# Reading mutations in an antibody against a HotDog ACOT-type domain-containing protein

The target is a HotDog ACOT-type domain-containing protein.

Target sequence: MDAAKRAADSRVSLAIITDPGQANSFGTLHGGVMLRLADECGAVAALRHASGGRITTAAIDSMTFLGPVYVGERVELAAEITYVGRSSLEARIEIFAEPLDRAQRRMVALGYGLYVALDDEGHPRPVPPLLLETASDHRTALAAKARQAVRLARRAEAAATEESESESP

Starting antibody Fv: VH: QVQLVQSGAEVKKPGASVKVSCKASGYIFLLGYINWVRQAPGQGLEWMGDIYPDAGVTQYDKKFQGRVTMTRDTSISTAYMELSRLRSDDTAVYYCAREIQRLGITQGMDVWGQGTTVTVSS VL: DIQMTQSPSFLSASVGDRVTITCRASQGISNDLAWYQQKPEKAPKRLIYAASNLSSGVPSRFSGSGSGTEFTLTISSLQPEDFATYYCQQNFNWPVTFGQGTKLEIK

Predicted complex (target, then binder):
């Protein structure tokens, strides 16, 4: 059983400069590109917490887009683990954009990625617990637990609906 | 421009309740915590609790547990603090204050409402 | 609960003076400390967060330092608009607590 780890130990960043191939017809970055980068950044945070091995993405949920990213801007993503279950991990992902000629970065998106740690045979495996030290850590964990409860409720509803439909003559 | 605008002053009798509103504008309401802090006349600042608007999760100071309820209406970007069974020593200015969540750095309360004076007298 | 004790409670100073206000936590709080300025009948204003980070729009004459249990707010050259009450605040553990305040008055 692994010792508890701090959320900060999982913190990672990723940066790119956007190009025209990543843009929509209005010259702004596609939301799908931001989702892909968010997933990649969150997965690295999950890998750091899980001490390597295999990680698979279960969901990218709750992505909030706050403003446009223009072609040629620097995009920076930061991710950190906010919740762990037995084998599952949630990462908070913050996305910033910054003009290349000014140090004026702004948050452009915020979201959460859900990941599962796997063993070599592809089965879920346990991850270290999350160490909560500060009021900020506890606030983050409480909010994440609330998000997880909603996810579990939605899965239970979906399973019940499928059973009802399969029982129909 | 980020703003928190609170409801107006209230005069209450002992035993009543008061509900103070805090309307946020200029940012996405779901992205930060709303703290409630009060200040009795001539006194310092006293934290009452906070709410995370996205999840509705609350944390209260033990002193107010059982008397305070913090809620929000995300459709109008408004937080509420209700204090029940008022006493004369609840006379104070009540503030709401935003704390933005950022990875890696504790932020403190960066934007404050103008305050709501609540007077409890018989 | 973490008690925050400010020193001094009152401070009289002249324009141009260097002013130091200290804040002591009853237990270690890492750098989870903010400083606020409050003028009469106004809401507090955040000056410093995470012990040493200057808030946007706050003059560079303000600085914060410290970690663990001992923290200081320094005003390097006091200006007329700096006469106010100053509070420290920890966010390390619930409940969030403030120091009792330091009133800075003109001499």
């Amino acid at each position: 059983m692994d010792a508890a780890k701090r959320a900060a130990d999982s913190r990672v960043s990723l940066a790119i400069i956007t190009d025209p191939g990543q843009a929509n017809s209005f010259g702004t970055l596609h939301g799908g590109v931001m989702l892909r980068l968010a997933d990649e950044c969150g997965a690295v945070a999950a890998l750091r917490h899980a001490s390597g091995g295999r990680i698979t993405t279960a969901a990218i949920d709750s992505m909030t887009f706050l403003g446009p990213v223009y072609v040629g801007e620097r995009v920076e993503l930061a991710a950190e683990i906010t919740y762990v279950g037995r084998s599952s991990l949630e990462a908070r992902i913050e996305i910033f954009a910054e003009p290349l000629d000014r140090a004026q970065r702004r948050m452009v998106a915020l979201g959460y990625g859900l990941y599962v740690a796997l063993d070599d045979e592809g089965h879920p495996r346990p991850v270290p617990p999350l160490l909560l030290e500060t009021a900020s850590d506890h606030r983050t964990a409480l909010a994440a637990k609330a998000r997880q409860a909603v996810r579990l409720a939605r899965r239970a509803e979906a399973a019940a609906t499928e059973e009802s439909e399969s029982e129909s003559p | 421009q980020v703003q928190l605008v609170q409801s107006g002053a209230e005069v209450k009798k002992p035993g009543a309740s008061v509900k103070v509103s805090c309307k946020a504008s200029g940012y996405i309401f779901l992205l930060g915590y709303i703290n409630w802090v009060r200040q009795a006349p001539g006194q310092g600042l006293e934290w009452m609790g906070d709410i995370y608007p996205d999840a509705g999760v609350t944390q209260y100071d033990k002193k107010f547990q059982g008397r305070v309820t913090m809620t929000r209406d995300t459709s109008i970007s408004t937080a509420y603090m209700e204090l029940s069974r008022l006493r004369s020593d609840d006379t104070a200015v009540y503030y709401c204050a935003r704390e933005i969540q950022r990875l890696g750095i504790t932020q403190g309360m960066d934007v404050w409402g103008q305050g709501t004076t609540v007077t409890v007298s018989s | 609960d973490i008690q925050m004790t400010q020193s001094p409670s009152f401070l009289s100073a002249s324009v141009g003076d260097r002013v130091t206000i200290t804040c002591r936590a009853s237990q270690g709080i890492s750098n989870d400390l903010a400083w606020y300025q409050q003028k009469p009948e106004k809401a507090p204003k955040r000056l410093i967060y995470a012990a040493s980070n200057l808030s946007s729009g706050v003059p560079s004459r303000f600085s914060g330092s410290g970690s663990g249990t001992e923290f200081t707010l320094t005003i390097s050259s006091l200006q007329p608009e700096d006469f106010a009450t100053y509070y420290c605040q920890q966010n390390f553990n619930w409940p969030v607590t403030f120091g009792q305040g330091t009133k800075l008055e003109i001499k």

All structures and changes in binding described here are computed predictions, and none has been checked by measurement.

## L:V96F

Antibody residues carry H: for heavy or L: for light and are numbered sequentially along each chain; target residues have no prefix. L:Val96, in CDR-L3, only grazes the target's Arg139. What happens when a larger phenylalanine takes its place?

Prediction: The variant is expected to be a stronger binder and becomes the reference, the design on which further mutations are made and judged. L:Phe96 rests against Ala135 and Arg139, probably filling space that valine leaves open. Nearby, L:Asn93 gains a hydrogen bond to the Ala135 backbone, while L:Asn91 loses its bond to Arg139 and L:Trp94 loses contact with Leu142.

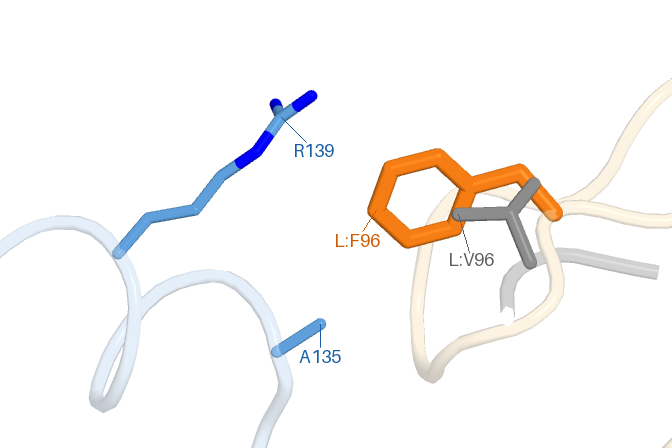
L:V96F beside Ala135 and Arg139, with the old side chain in gray, the new one in orange and target residues in blue. These views use one predicted model apiece and draw its polar contacts as dashes; the discussion ignores those that don't recur across predictions.

## H:Y33T

In CDR-H1, H:Tyr33 lies against Arg139 and hydrogen-bonds to its backbone. Threonine keeps a hydroxyl but has no ring. How does it compare?

Prediction: It ranks far lower, and tyrosine stays. H:Thr33 still touches Arg139, but the salt bridge between that arginine and H:Glu99 disappears. New contacts elsewhere, including a salt bridge from H:Asp54 to Arg147, do not compensate. The ring may hold Arg139 where the glutamate can reach it.

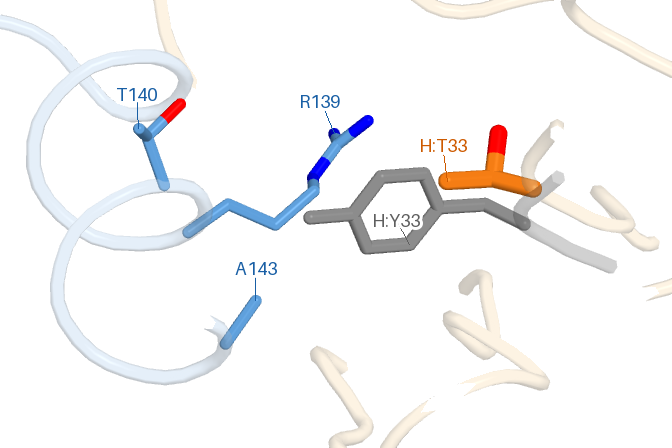
H:Y33T with the target's Arg139, Thr140 and Ala143.

## H:R102P

H:Arg102, in CDR-H3, contacts Met107 but sits close to another positive charge, Arg92. What does an uncharged, rigid proline do here?

Prediction: A weaker binder is expected, so the reference stands. H:Pro102 merely brushes Glu94. Its neighbors change too: H:Gln101 loses its backbone hydrogen bond to Arg92, and H:Leu103 loses contact with Glu80 and Arg92. Although the loop gains hydrogen bonds to Arg139 and Ser136, proline probably bends it away from its better fit.

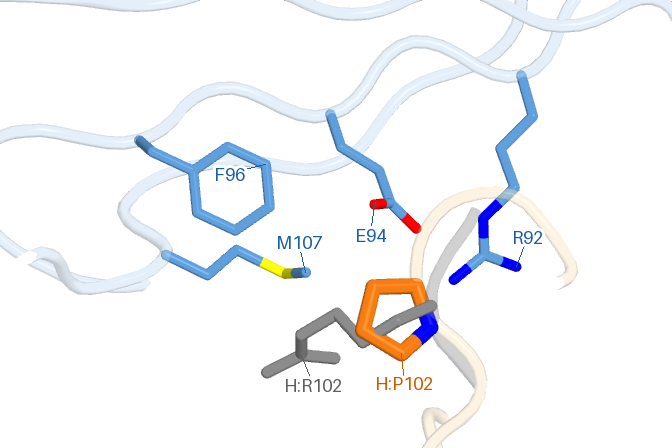
H:R102P with the target's Arg92, Glu94, Phe96 and Met107.

## H:L103I

H:Leu103 sits on the target's strands, touching Ala78, Ala79, Glu80, Arg92 and Glu94, and its backbone hydrogen-bonds to Glu94. Isoleucine has the same atoms, branched differently. Does the difference matter?

Prediction: This variant ranks higher and is the new reference. H:Ile103 keeps those contacts and also reaches Arg11. Since size and hydrophobicity hardly change, the gain probably comes from a better match in shape.

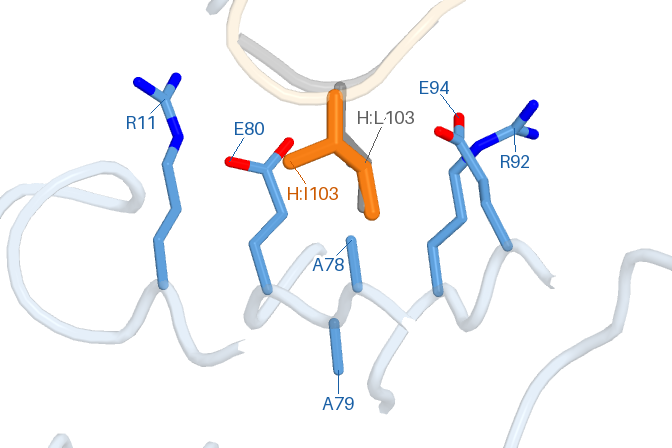
H:L103I among the target's Arg11, Ala78, Ala79, Glu80, Arg92 and Glu94.

## H:G32A/H:V57L

H:Gly32, in CDR-H1, has no lasting contact with the target, while H:Val57, in CDR-H2, touches Leu142. What follows when they grow into alanine and leucine?

Prediction: Together they give what is expected to be a stronger binder, and both enter the reference. H:Ala32 still makes no consistent contact, and H:Leu57 still meets Leu142, so the contacts do not explain the gain. Alanine might steady its loop, or leucine might fit more snugly, but neither mutation can be credited alone.

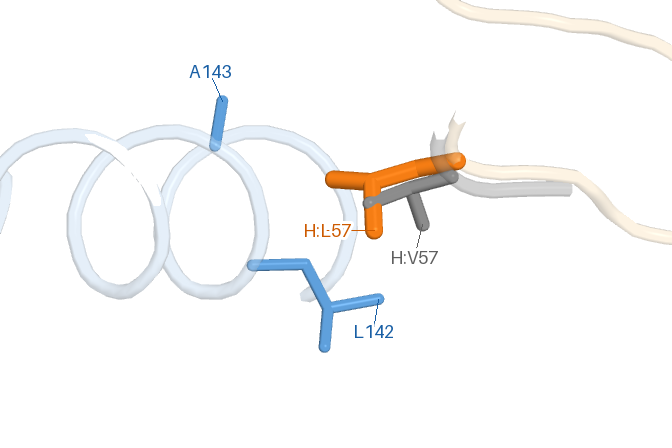
H:V57L beside the target's Leu142 and Ala143.

## H:R102H

In the current reference, H:Arg102 leans on the target's Phe96 and Met107, still near Arg92. How does a mostly neutral histidine fare?

Prediction: The ranking is about the same, and arginine is retained. H:His102 touches Phe96 and Met107 without the close pairing of like charges, but H:Gln101 no longer nestles against Arg92. These effects may cancel, or the repulsion may cost little in the first place.

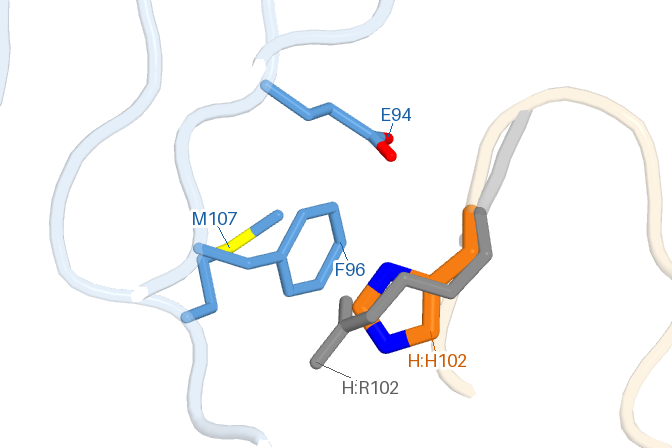
H:R102H with the target's Glu94, Phe96 and Met107.

## H:Q101R

H:Gln101, in CDR-H3, lies against Arg92, hydrogen-bonds to it through both backbone and side chain, and also bonds to Thr140. What if arginine brings a positive charge here?

Prediction: Little change in binding is expected, and the reference is kept. H:Arg101 touches Arg92 and Thr140 and keeps a hydrogen bond to the latter. The bonds to Arg92 are gone, and H:Arg101 replaces H:Arg102 as the like charge beside it. Those bonds may therefore contribute little overall.

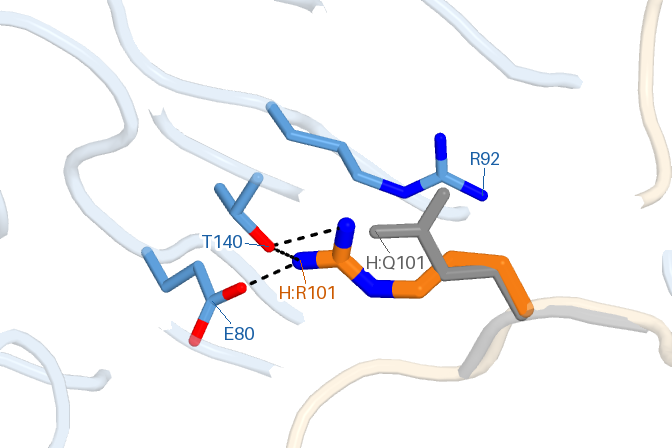
H:Q101R with the target's Glu80, Arg92 and Thr140.

## H:Y33Q

The ring of H:Tyr33 rests on Arg139 in the reference. Glutamine reaches farther than threonine and can accept a hydrogen bond from arginine. Where does it rank?

Prediction: Far lower than the reference, which keeps its tyrosine. H:Gln33 does touch Arg139 and hydrogen-bond to it, yet the H:Glu99 salt bridge is lost again. The shared loss with threonine supports the idea that the ring positions Arg139.

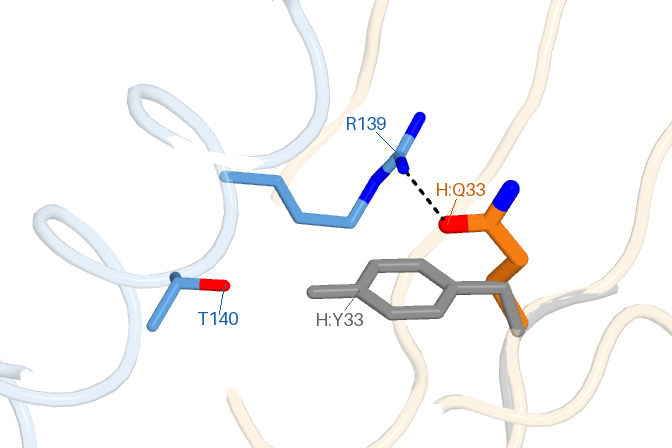
H:Y33Q beside the target's Arg139 and Thr140.

## H:Q101E/L:W94D

H:Gln101 bonds to Arg92 and Thr140, while L:Trp94, in CDR-L3, covers Ala135, His138 and Arg139 on a target helix. Each has an arginine nearby, so what comes of making both acidic?

Prediction: The pair is expected to make a weaker binder and is set aside. H:Glu101 forms a salt bridge with Arg92 but gives up the Thr140 bond, and L:Asp94 touches only Ala135. Losing tryptophan's broad surface is a plausible cause, although this variant alone cannot separate the mutations.

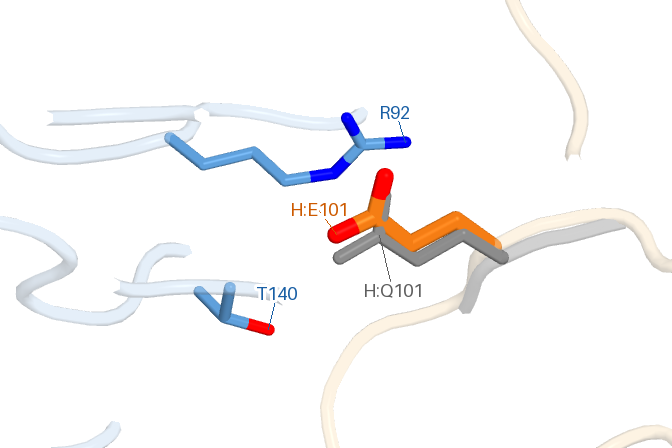
H:Q101E, from the paired variant, with the target's Arg92 and Thr140.

## H:Y33K/L:F96H

H:Tyr33 and L:Phe96 both contact Arg139, and the phenylalanine also meets Ala135. What is the effect of putting lysine and histidine in their places?

Prediction: The variant ranks far lower, and neither mutation is kept. Its placement on the target is too uncertain for contacts to be described. Lysine might repel Arg139, and histidine offers less nonpolar surface than phenylalanine, but the share of each is unknown.

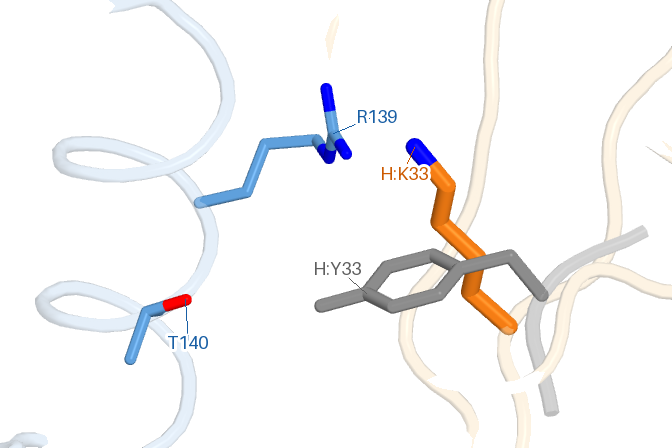
H:Y33K with the target's Arg139 and Thr140.

## L:N93M

L:Asn93, in CDR-L3, touches Thr134 and hydrogen-bonds to the Ala135 backbone. How does the design respond to a nonpolar methionine?

Prediction: It ranks about level with the reference, so asparagine remains. H:Met93 loses the hydrogen bond and lies against Thr134 and Ala135. The added contact may offset the missing bond.

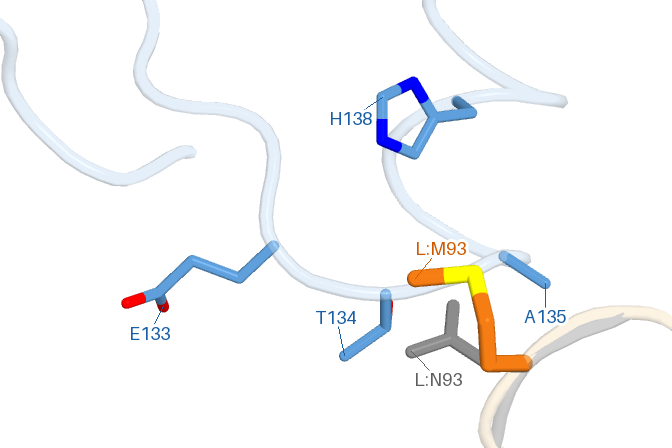
L:N93M with the target's Glu133, Thr134, Ala135 and His138.

## L:N93G

Glycine removes the side chain with which L:Asn93 meets Thr134 and Ala135. How much is that side chain worth?

Prediction: Expected binding is essentially unchanged, as is the reference. L:Gly93 has only a glancing contact with Ala135. Taken with methionine, this suggests a simpler explanation than offsetting effects: the side chain here adds little.

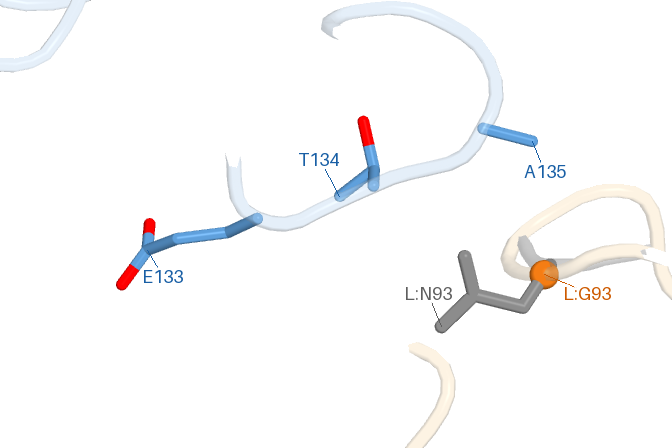
L:N93G with the target's Glu133, Thr134 and Ala135.

## H:G104N

H:Gly104, in CDR-H3, scarcely reaches Arg11. What does an asparagine side chain change?

Prediction: The variant ranks neither clearly higher nor lower, and glycine stays. H:Asn104 rests against Arg11 and hydrogen-bonds to it. Polar groups must give up water and mobility to pair, which may consume what the new bond offers.

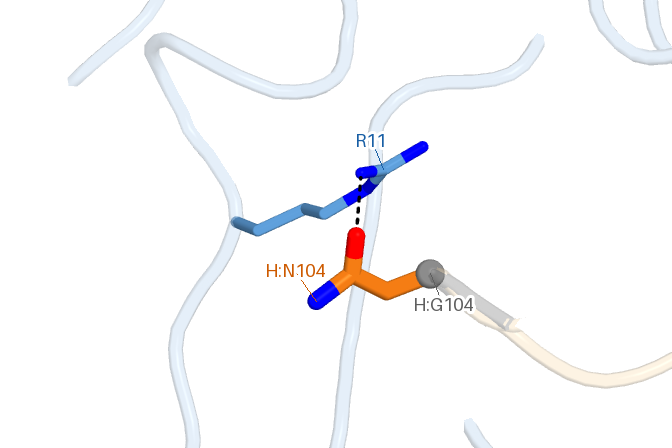
H:G104N beside the target's Arg11.

## H:Q101E

Here glutamate replaces H:Gln101, the partner of Arg92 and Thr140, while L:Trp94 stays in place. What does this mutation do alone?

Prediction: It ranks about the same and is not carried forward. H:Glu101 keeps the backbone bond to Arg92 and trades glutamine's side-chain hydrogen bonds for a salt bridge with that arginine, apparently an even exchange. This points to L:W94D as the likely source of the loss in H:Q101E/L:W94D.

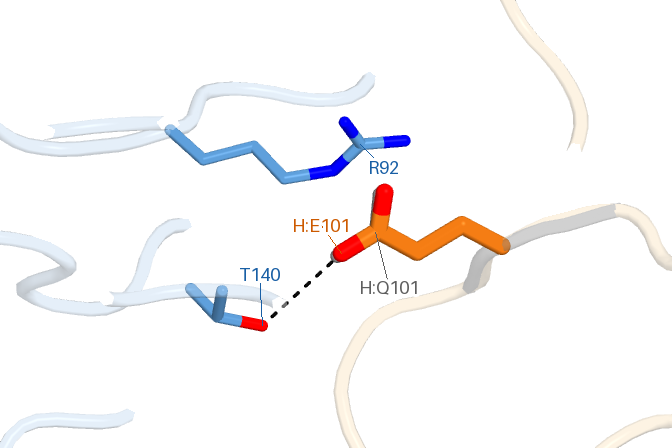
H:Q101E alone, with the target's Arg92 and Thr140.

## H:Q101H

H:Gln101 reaches Arg92 and Thr140 with a flexible amide side chain. How does a histidine ring compare?

Prediction: Comparable binding is expected, and the reference keeps glutamine. H:His101 retains the backbone bond and contact with Arg92 but makes neither side-chain hydrogen bond. Glutamine, arginine, glutamate and histidine all lie against Arg92 and rank alike, so charge and polar detail seem to matter little here.

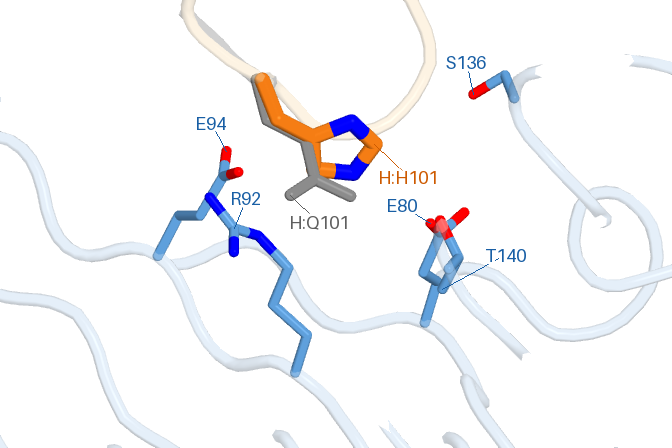
H:Q101H with the target's Glu80, Arg92, Glu94, Ser136 and Thr140.

## H:I103N

H:Ile103 touches Ala78 and Ala79 along with the charged Arg11, Glu80, Arg92 and Glu94. How does polar asparagine suit such surroundings?

Prediction: It ranks lower, leaving isoleucine in place. H:Asn103 hydrogen-bonds to the backbones of Ala78 and Arg92 and keeps the contacts with Glu80 and Glu94, while H:Gly104 gains a backbone bond to Glu80. However, the close fit against Arg11, Ala78, Ala79 and Arg92 is lost. The alanines and the carbon stems of the charged residues probably form a surface better served by a nonpolar side chain.

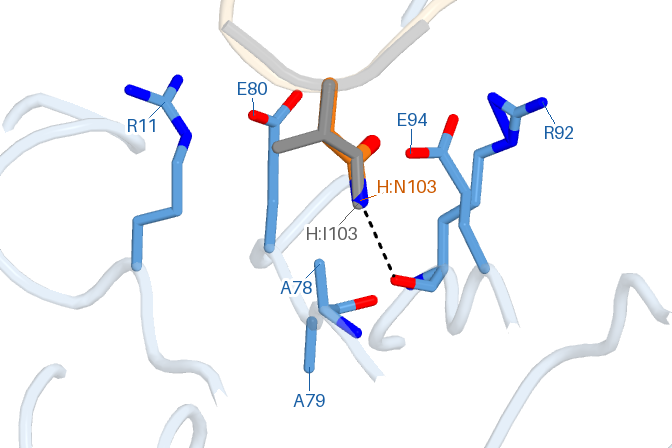
H:I103N among the target's Arg11, Ala78, Ala79, Glu80, Arg92 and Glu94.

## The resulting design

The best design of the series carries L:V96F, H:L103I and H:G32A/H:V57L. It is expected to be a far stronger binder than the starting antibody, and its interface is modelled with confidence.

Final antibody Fv: VH: QVQLVQSGAEVKKPGASVKVSCKASGYIFLLAYINWVRQAPGQGLEWMGDIYPDAGLTQYDKKFQGRVTMTRDTSISTAYMELSRLRSDDTAVYYCAREIQRIGITQGMDVWGQGTTVTVSS VL: DIQMTQSPSFLSASVGDRVTITCRASQGISNDLAWYQQKPEKAPKRLIYAASNLSSGVPSRFSGSGSGTEFTLTISSLQPEDFATYYCQQNFNWPFTFGQGTKLEIK

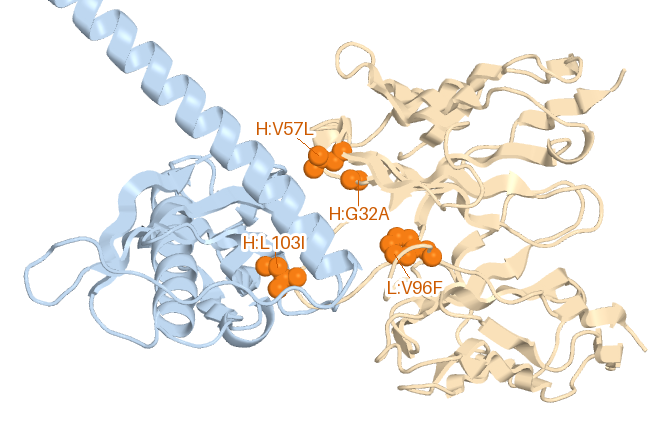
The whole final complex, with the target in pale blue, the antibody in pale orange and side chains that differ from the start as orange spheres.

## What does this target want from a binder?

The predictions favor surrounding the helix residue Arg139 with acids and aromatic rings. H:Asp50 and H:Glu99 supply salt bridges, while H:Tyr33, L:Trp94 and L:Phe96 lie against it. Every variant that replaces H:Tyr33 ranks far lower, and aspartate in place of L:Trp94 also looks unfavorable.

On the strands, they favor a branched, nonpolar side chain at H:103, with isoleucine ahead of both leucine and asparagine. At H:102, either arginine or histidine can cover the target's Phe96 and Met107, whereas proline is best avoided. H:Ala32 and H:Leu57 are favored as a pair, with the leucine against Leu142.

Positions H:101, H:104 and L:93 tolerate the single mutations tried, and a new hydrogen bond or salt bridge there brings no clear predicted gain. Overall, the predictions favor keeping aromatic and nonpolar side chains that fit the surface over trading them for extra polar bonds.